How can a nanobody grip a surface where greasy side chains lie among charged ones? The target, a deazaflavin-dependent nitroreductase family protein from Actinomycetes, presents such a mixture across helices, strands and loops. Covering nonpolar groups is generally favorable, but burying a charge without a partner is costly. All structures and outcomes here are computed, and only experiments could confirm them.

Target: MSGPAKNAVHYLPPGRVTRVLNRVVGALTRRGLSMWGSRVLSVPGRTTGIMRSTPVNVLSLDGEQYLVAARGTTEWVRNLRAARTGRLTVGRREQWFDGIEVLDDARLPVLRAYLRRWGWEVGAYFDGVTADASDDELRVAAARHPVFRIVATDPPTAG

Starting nanobody: EVQLVESGGGLVQPGGSLRLSCAASGFEFELYSMSWVRQAPGKGLEWIGRIGKFGITNYNPSLKSLVTISRDNSKNTLYLQMNSLRAEDTATYYCATEGGIGGILFPLYWGQGTTVTVSS

In silico complex, binder last:
Amino acid sequence: MSGPAKNAVHYLPPGRVTRVLNRVVGALTRRGLSMWGSRVLSVPGRTTGIMRSTPVNVLSLDGEQYLVAARGTTEWVRNLRAARTGRLTVGRREQWFDGIEVLDDARLPVLRAYLRRWGWEVGAYFDGVTADASDDELRVAAARHPVFRIVATDPPTAG
Amino acid sequence: EVQLVESGGGLVQPGGSLRLSCAASGFEFELYSMSWVRQAPGKGLEWIGRIGKFGITNYNPSLKSLVTISRDNSKNTLYLQMNSLRAEDTATYYCATEGGIGGILFPLYWGQGTTVTVSS
Repeated sequence: MSGPAKNAVHYLPPGRVTRVLNRVVGALTRRGLSMWGSRVLSVPGRTTGIMRSTPVNVLSLDGEQYLVAARGTTEWVRNLRAARTGRLTVGRREQWFDGIEVLDDARLPVLRAYLRRWGWEVGAYFDGVTADASDDELRVAAARHPVFRIVATDPPTAG
Repeated sequence: EVQLVESGGGLVQPGGSLRLSCAASGFEFELYSMSWVRQAPGKGLEWIGRIGKFGITNYNPSLKSLVTISRDNSKNTLYLQMNSLRAEDTATYYCATEGGIGGILFPLYWGQGTTVTVSS
């Protein structure tokens, strides 16, 4: 459920937010400020070639960037494995990339960092595995949650 | 321009069911966690639940058995299914985007609300 907090999701009642503060918060929401790391991932469909989109959180770790399949081997995972390339967007920003699937125990520090950052958001998909889990537990989770390193590329030429 | 527009409210008999919709525009809906909140006449605001961008839901424990939150990113629409409605569920229902700092989540931007009246 919640990652860094034990089990607390704390909501402030909206009536305690002043009209002025609410407008400032609304403006920040429109700019996507609460979406640090969140991107729309677009990957060509492996059968159709048509770009398919899904939200992802992009993890930065030790100068590299990674995608973790929180829901497991879904369609975007299969498409990225086949195409080996995709596009990440947020607002007007666009970044094409090559995806390199991370194998073996190189996945474990990535999963640990991902769960430390977003376990609160995605923890239900990880069957109780958290950032504090043993390497053996993370290895089991890695089998169910593919990890890709992403390498920025130029946009593809037409076609 | 960011907009959240709730619909589907109205009069319903006790024991009935109702599905509310929240149409979103002006922002990348699929990247946002969303919440439903209600306010009964003369009462304070009551959080109903939320749904994250990956589809994980959390509910107010007192309402958990009565409500279901879902989203359809292809239609930029958030839904609230309510069942076994009672007179005490009479309220204005709002959808909202979520924000959070340090593990504390709160509704940030609100719609105008849709009114549900549960009465014989």

Numbering runs sequentially along each chain and follows no antibody scheme. Each mutant is made from and compared with the baseline, the best design so far.

## Mutant 1

What does Leu105Asp do in CDR3? The mutant is inferior by the score. Leucine rests against the target's Tyr11 and Trp120, whereas the aspartate version cannot be placed reliably. A carboxylate probably suits these aromatic neighbors poorly.

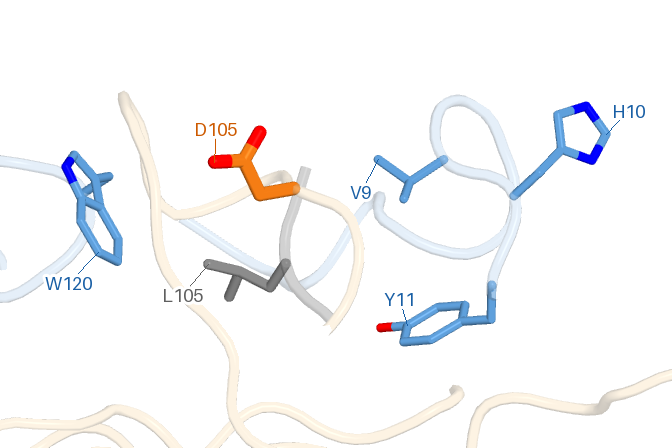
Leu105Asp, with the old side chain gray, the new one orange, and target residues including Tyr11 and Trp120 blue. Dashes in these pictures mark polar contacts in a single prediction; the text goes by what most predictions agree on, which may be fewer bonds.

## Mutant 2

How does Arg50Tyr/Leu105Phe fare, with aromatic rings in CDR2 and CDR3? By the score, it is inferior. The binder's Arg50 only grazes target Trp120, which its Leu105 also contacts. Two rings might crowd that spot, but the mutant's placement is too uncertain to tell.

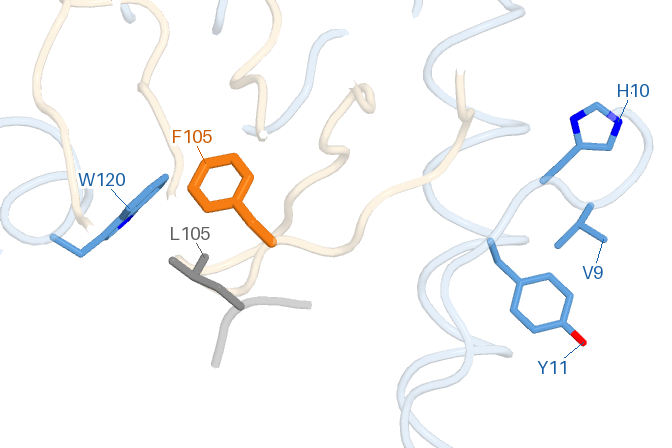
Leu105Phe beside the target's Val9, His10, Tyr11 and Trp120.

## Mutant 3

What follows from Leu31Ile, an exchange of isomers in CDR1? The result is inferior by the score. Leucine fits against the target's strand residues Ser38, Arg39, Val40 and Pro55, and no dependable arrangement emerges with isoleucine. Both are hydrophobic, so branching nearer the backbone is the likely difficulty.

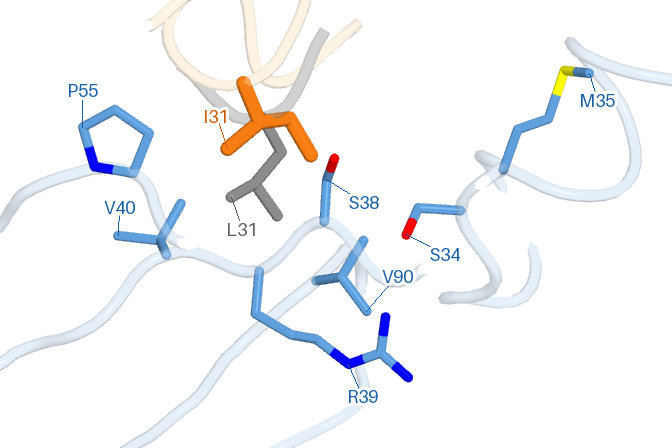
Leu31Ile with target residues including Ser38, Arg39, Val40 and Pro55.

## Mutant 4

What about Tyr32Leu/Ile101Thr, in CDR1 and CDR3? This pair is superior by the score and becomes the baseline. Binder position 32 trades the target's Met35 for Thr29 and Leu33. At 101, where isoleucine has no steady partner, threonine touches and hydrogen-bonds to target Trp36.

The nanobody also shifts, gaining contacts that include a hydrogen bond from its Val2 backbone to target Asn22. Either change could be responsible.

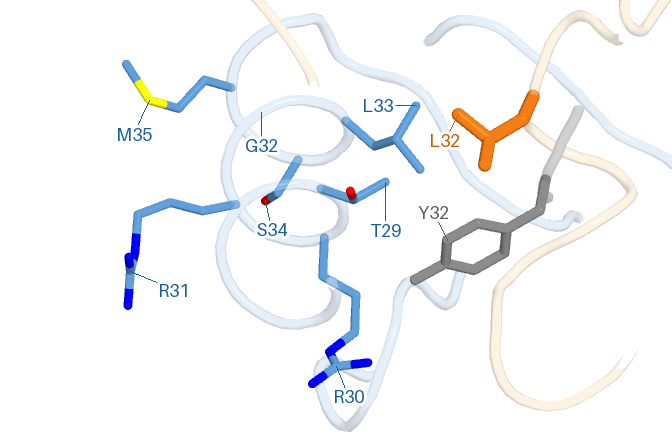
Tyr32Leu near the target's Thr29, Leu33 and Met35.

## Mutant 5

How does Lys53Gln/Phe54Arg/Ile104Met, spanning CDR2 and CDR3, compare? It is far inferior by the score, with no trustworthy placement. The binder's Lys53 hydrogen-bonds to target Ser38 and Asn57 and forms a salt bridge with Glu121. Its Phe54 lies against target Pro55, Val56 and Val122, while its Ile104 lacks steady contact. Removing both the ion pair and the ring plausibly explains the drop.

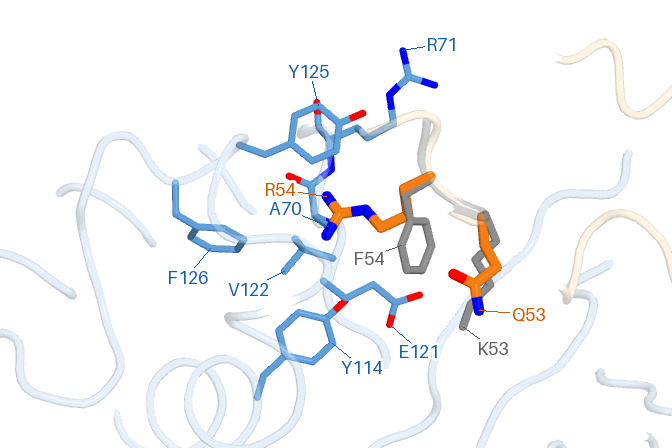
Phe54Arg and Lys53Gln overlaid on the baseline pose, near target Arg71, Glu121, Val122 and Tyr125.

## Mutant 6

What happens with Ile56Pro/Asn58Lys in CDR2? The score rates it inferior. The binder's Ile56 covers target Val122, Ala124 and Tyr125, while its Asn58 has no lasting partner. Proline may reduce that coverage or bend the loop, though the new contacts are unresolved.

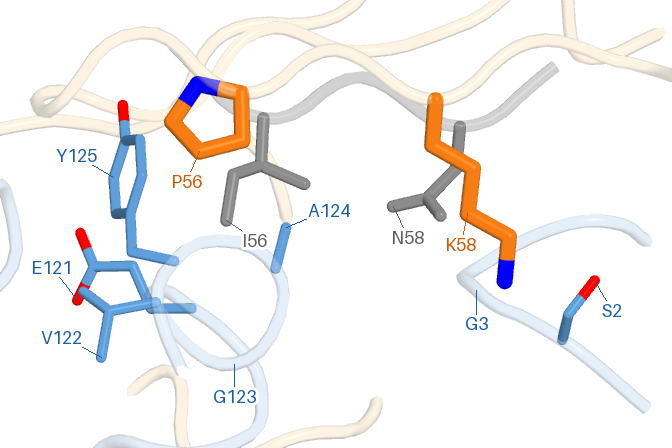
Ile56Pro and Asn58Lys with the target's Ser2, Val122, Ala124 and Tyr125.

## Mutant 7

Where does Thr97Asp/Gly102Val/Phe106Tyr, all in CDR3, stand? It is about level by the score, so the baseline stays. Aspartate newly brushes target Thr29, valine meets target Trp36 more fully than glycine, and neither ring at 106 finds a steady partner. As the binder shifts, other contacts go, including its Thr101 packing against Trp36, so gains and losses may cancel.

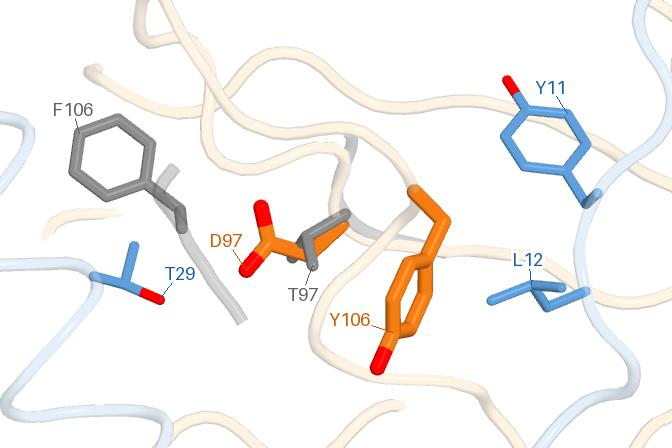
Phe106Tyr and Thr97Asp near target Tyr11, Leu12 and Thr29, with the baseline overlaid on the new pose.

## Mutant 8

What does Phe54Glu do alone in CDR2? It proves far inferior by the score and yields no reliable complex. Phenylalanine contacts the target's Pro55, Val56, Asn57, Glu121 and Val122, and its backbone hydrogen-bonds to Tyr125. Glutamate probably forfeits nonpolar packing while bringing a like charge near Glu121.

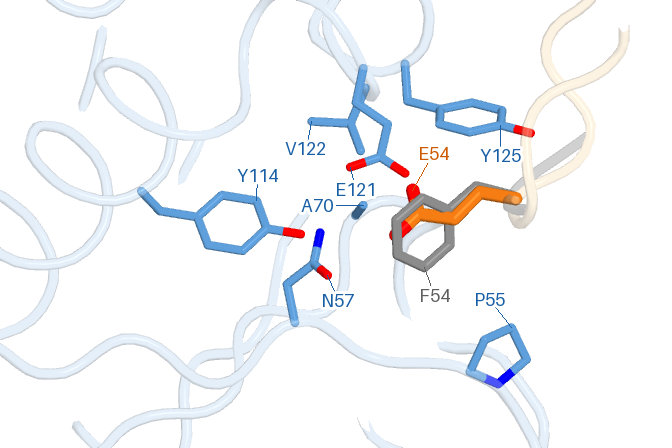
Phe54Glu overlaid on the baseline pose, among target Pro55, Asn57, Glu121, Val122 and Tyr125.

## Mutant 9

And Leu31Gly/Ser35Arg/Gly102Thr, in CDR1 and CDR3? By the score, this mutant is far inferior. The binder's Leu31 nestles among target Leu33, Arg39, Val40 and Pro55, while its Ser35 and Gly102 merely skim target Tyr11 and Trp36, respectively. Losing leucine is a plausible cause, but the new geometry is uncertain and the bulky arginine could also interfere.

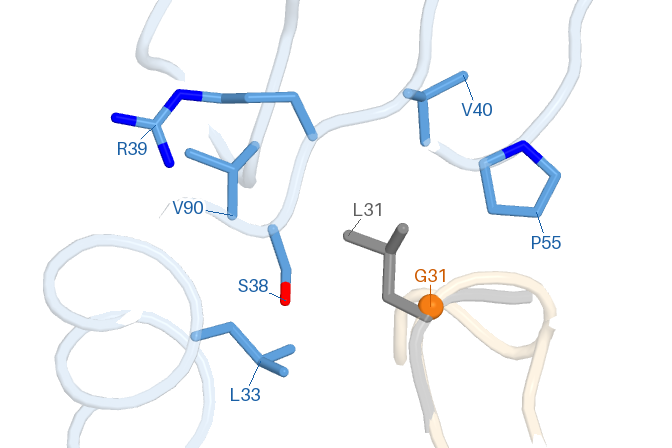
Leu31Gly overlaid on the baseline pose, near target Leu33, Arg39, Val40 and Pro55.

## Mutant 10

What comes of Glu30Met in CDR1? It is far superior by the score and is carried forward. Glutamate lies against target Val40 alone, whereas methionine also reaches Ser53, Thr54 and Pro55. A flexible, uncharged chain seems better suited to covering these strands. Elsewhere, the binder's Thr101 moves its packing from target Trp36 to Trp120, and its Ile104 picks up Trp36.

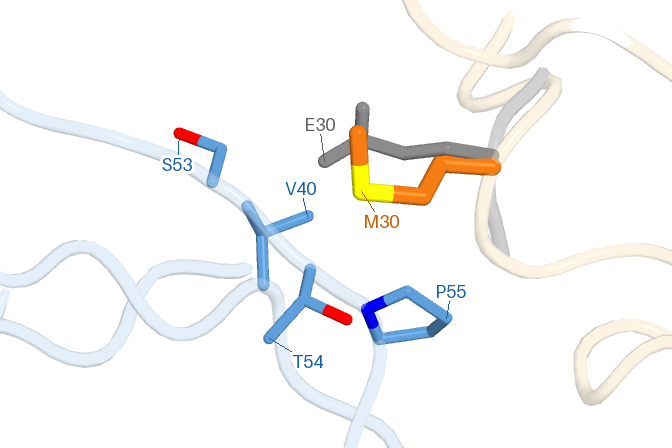
Glu30Met against the target's Val40, Ser53, Thr54 and Pro55.

## Mutant 11

How does Leu32Tyr/Gly55Asp/Thr101Ile do, restoring two starting residues and adding a charge to CDR2? Superior by the score, it becomes the baseline. Where glycine grazes target Tyr125, aspartate forms a salt bridge with target Arg71. The binder repositions: its residue 32 keeps target Leu33 but loses Thr29, its residue 101 leaves target Trp120 and just brushes Trp36, and its Leu108 gains target Val25. The ion pair is a likely contributor, though no mutant isolates it.

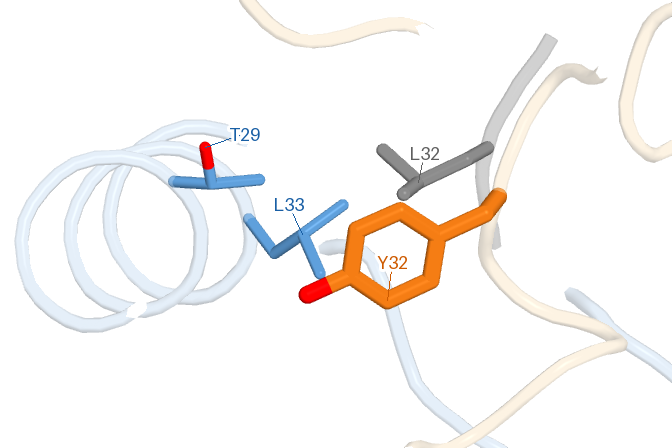
Leu32Tyr beside the target's Thr29 and Leu33.

## Mutant 12

What is the effect of Phe54Tyr/Asn58Ser/Leu108Phe, in CDR2 and CDR3? It comes out inferior by the score. Tyrosine adds a hydrogen bond to the backbone of target Asn57 but loses packing on Pro55, Val56 and Asn57. Serine scarcely reaches target Ser2. Phenylalanine at 108 keeps target Val25 and adds Gly26, Thr29 and a backbone hydrogen bond to Asn22. The lost strand packing may outweigh these additions.

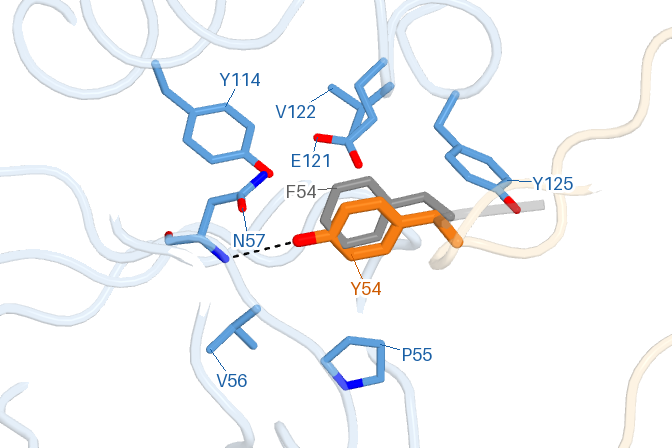
Phe54Tyr among target residues including Pro55, Val56, Asn57 and Glu121.

## Mutant 13

What if Glu28Arg/Arg50Asp/Leu105Arg alters a charge in every CDR? The outcome is far inferior by the score, without a credible pose. The binder's Glu28 touches target Val90 and hydrogen-bonds to the Gly91 backbone. Its Arg50 now has no steady contact, and its Leu105 only skims target Trp120. Disrupting Glu28 may matter, but the changes cannot be separated.

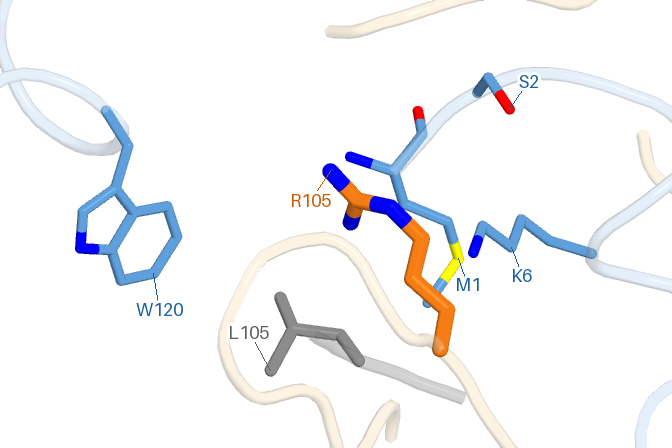
Leu105Arg overlaid on the baseline pose, near target Met1, Ser2, Lys6 and Trp120.

## Mutant 14

How does Leu31Ala/Ile56Leu, in CDR1 and CDR2, rank? The score marks it far inferior. Leucine at 56 retains target Val122, Ala124 and Tyr125, but alanine hardly reaches target Val40 and Pro55. The binder shifts, and its Glu28 and Tyr32 lose their partners. This suggests that its Leu31 helps seat all of CDR1.

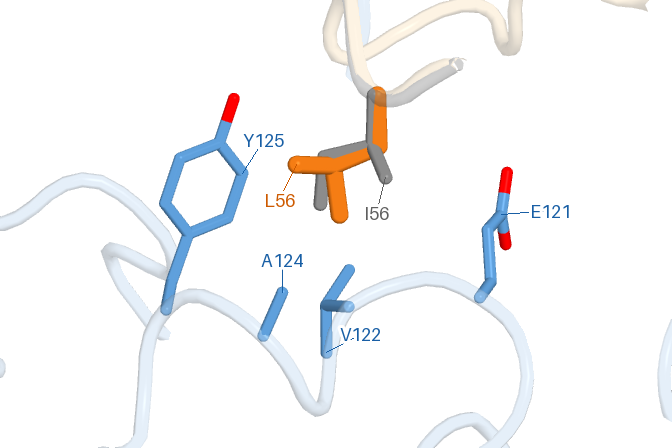
Ile56Leu near target Val122, Ala124 and Tyr125, with the baseline overlaid on the new pose.

## Mutant 15

What does Glu28Gln/Ile56Phe bring to CDR1 and CDR2? This mutant is inferior by the score. Glutamine preserves the contacts with target Val90 and Gly91. Phenylalanine keeps target Ala124 and gains a backbone hydrogen bond to Tyr125, but stops packing against Val122 and Tyr125 as the binder moves. The ring may fit there less snugly than isoleucine.

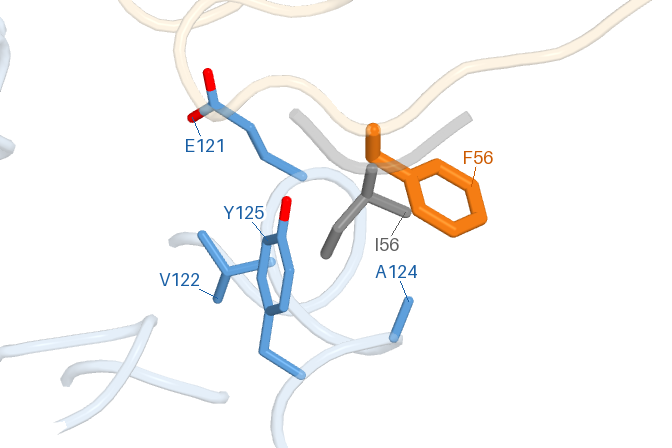
Ile56Phe beside the target's Glu121, Val122, Ala124 and Tyr125.

## Mutant 16

Where does Leu31Asp/Gly102Lys/Pro107Gly, in CDR1 and CDR3, land? It is far inferior by the score, and its placement is unclear. Aspartate replaces the leucine lying on target Arg39, Val40 and Pro55, probably sacrificing nonpolar contact. The binder's Gly102 and Pro107 touch little or nothing, though replacing them could reshape CDR3.

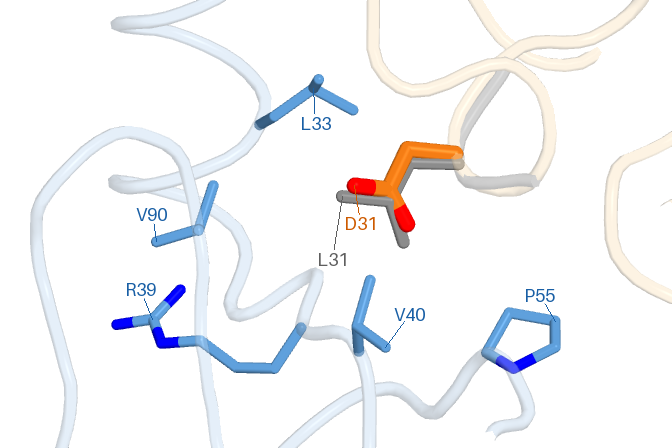
Leu31Asp overlaid on the baseline pose, near target Arg39, Val40 and Pro55.

## Mutant 17

How about Glu28Asp/Gly99His/Leu105Asn, in CDR1 and CDR3? By the score, it is inferior. The shorter aspartate keeps the hydrogen bond to target Gly91 but loses Val90. Histidine lacks glycine's faint touch on target Thr29, and asparagine grazes target His10 in place of Trp120. The binder shifts, taking its Tyr32 from target Leu33 to Met35. Reduced packing on Val90 may contribute.

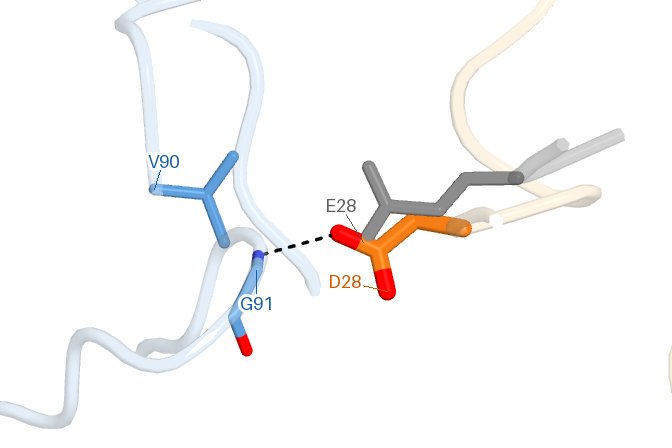
Glu28Asp beside the target's Val90 and Gly91.

## What the predictions favor

The best design is mutant 11, far superior to the start by the score and with a confidently predicted interface. Its net changes are Glu30Met/Gly55Asp.

Final nanobody: EVQLVESGGGLVQPGGSLRLSCAASGFEFMLYSMSWVRQAPGKGLEWIGRIGKFDITNYNPSLKSLVTISRDNSKNTLYLQMNSLRAEDTATYYCATEGGIGGILFPLYWGQGTTVTVSS

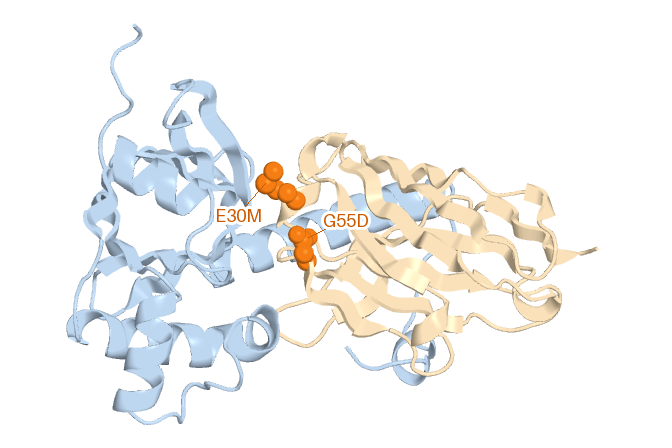
The final complex, with the target pale blue, the binder pale orange and side chains differing from the start as orange spheres.

The predictions favor an interface carried mainly by CDR1 and CDR2. In CDR1, that means flexible, nonpolar methionine at 30 and leucine at 31, both over target Val40 and Pro55. Beside them, position 28 appears to need enough length to reach target Val90 while hydrogen-bonding to Gly91.

In CDR2, they favor phenylalanine at 54 and aliphatic isoleucine at 56, around target Val122. Complementary charges accompany these, with the binder's Lys53 and Asp55 facing target Glu121 and Arg71, respectively. The binder's Tyr32, Leu108 and Tyr109 add helix contacts, and its framework Leu45 and Trp110 cover target Tyr11.

The evidence is most direct at binder positions 30, 31, 54 and 105, each changed alone. The predictions argue against shrinking, rebranching or charging residue 31, putting a charge at 54 or 105, and trading close nonpolar packing for an extra hydrogen bond.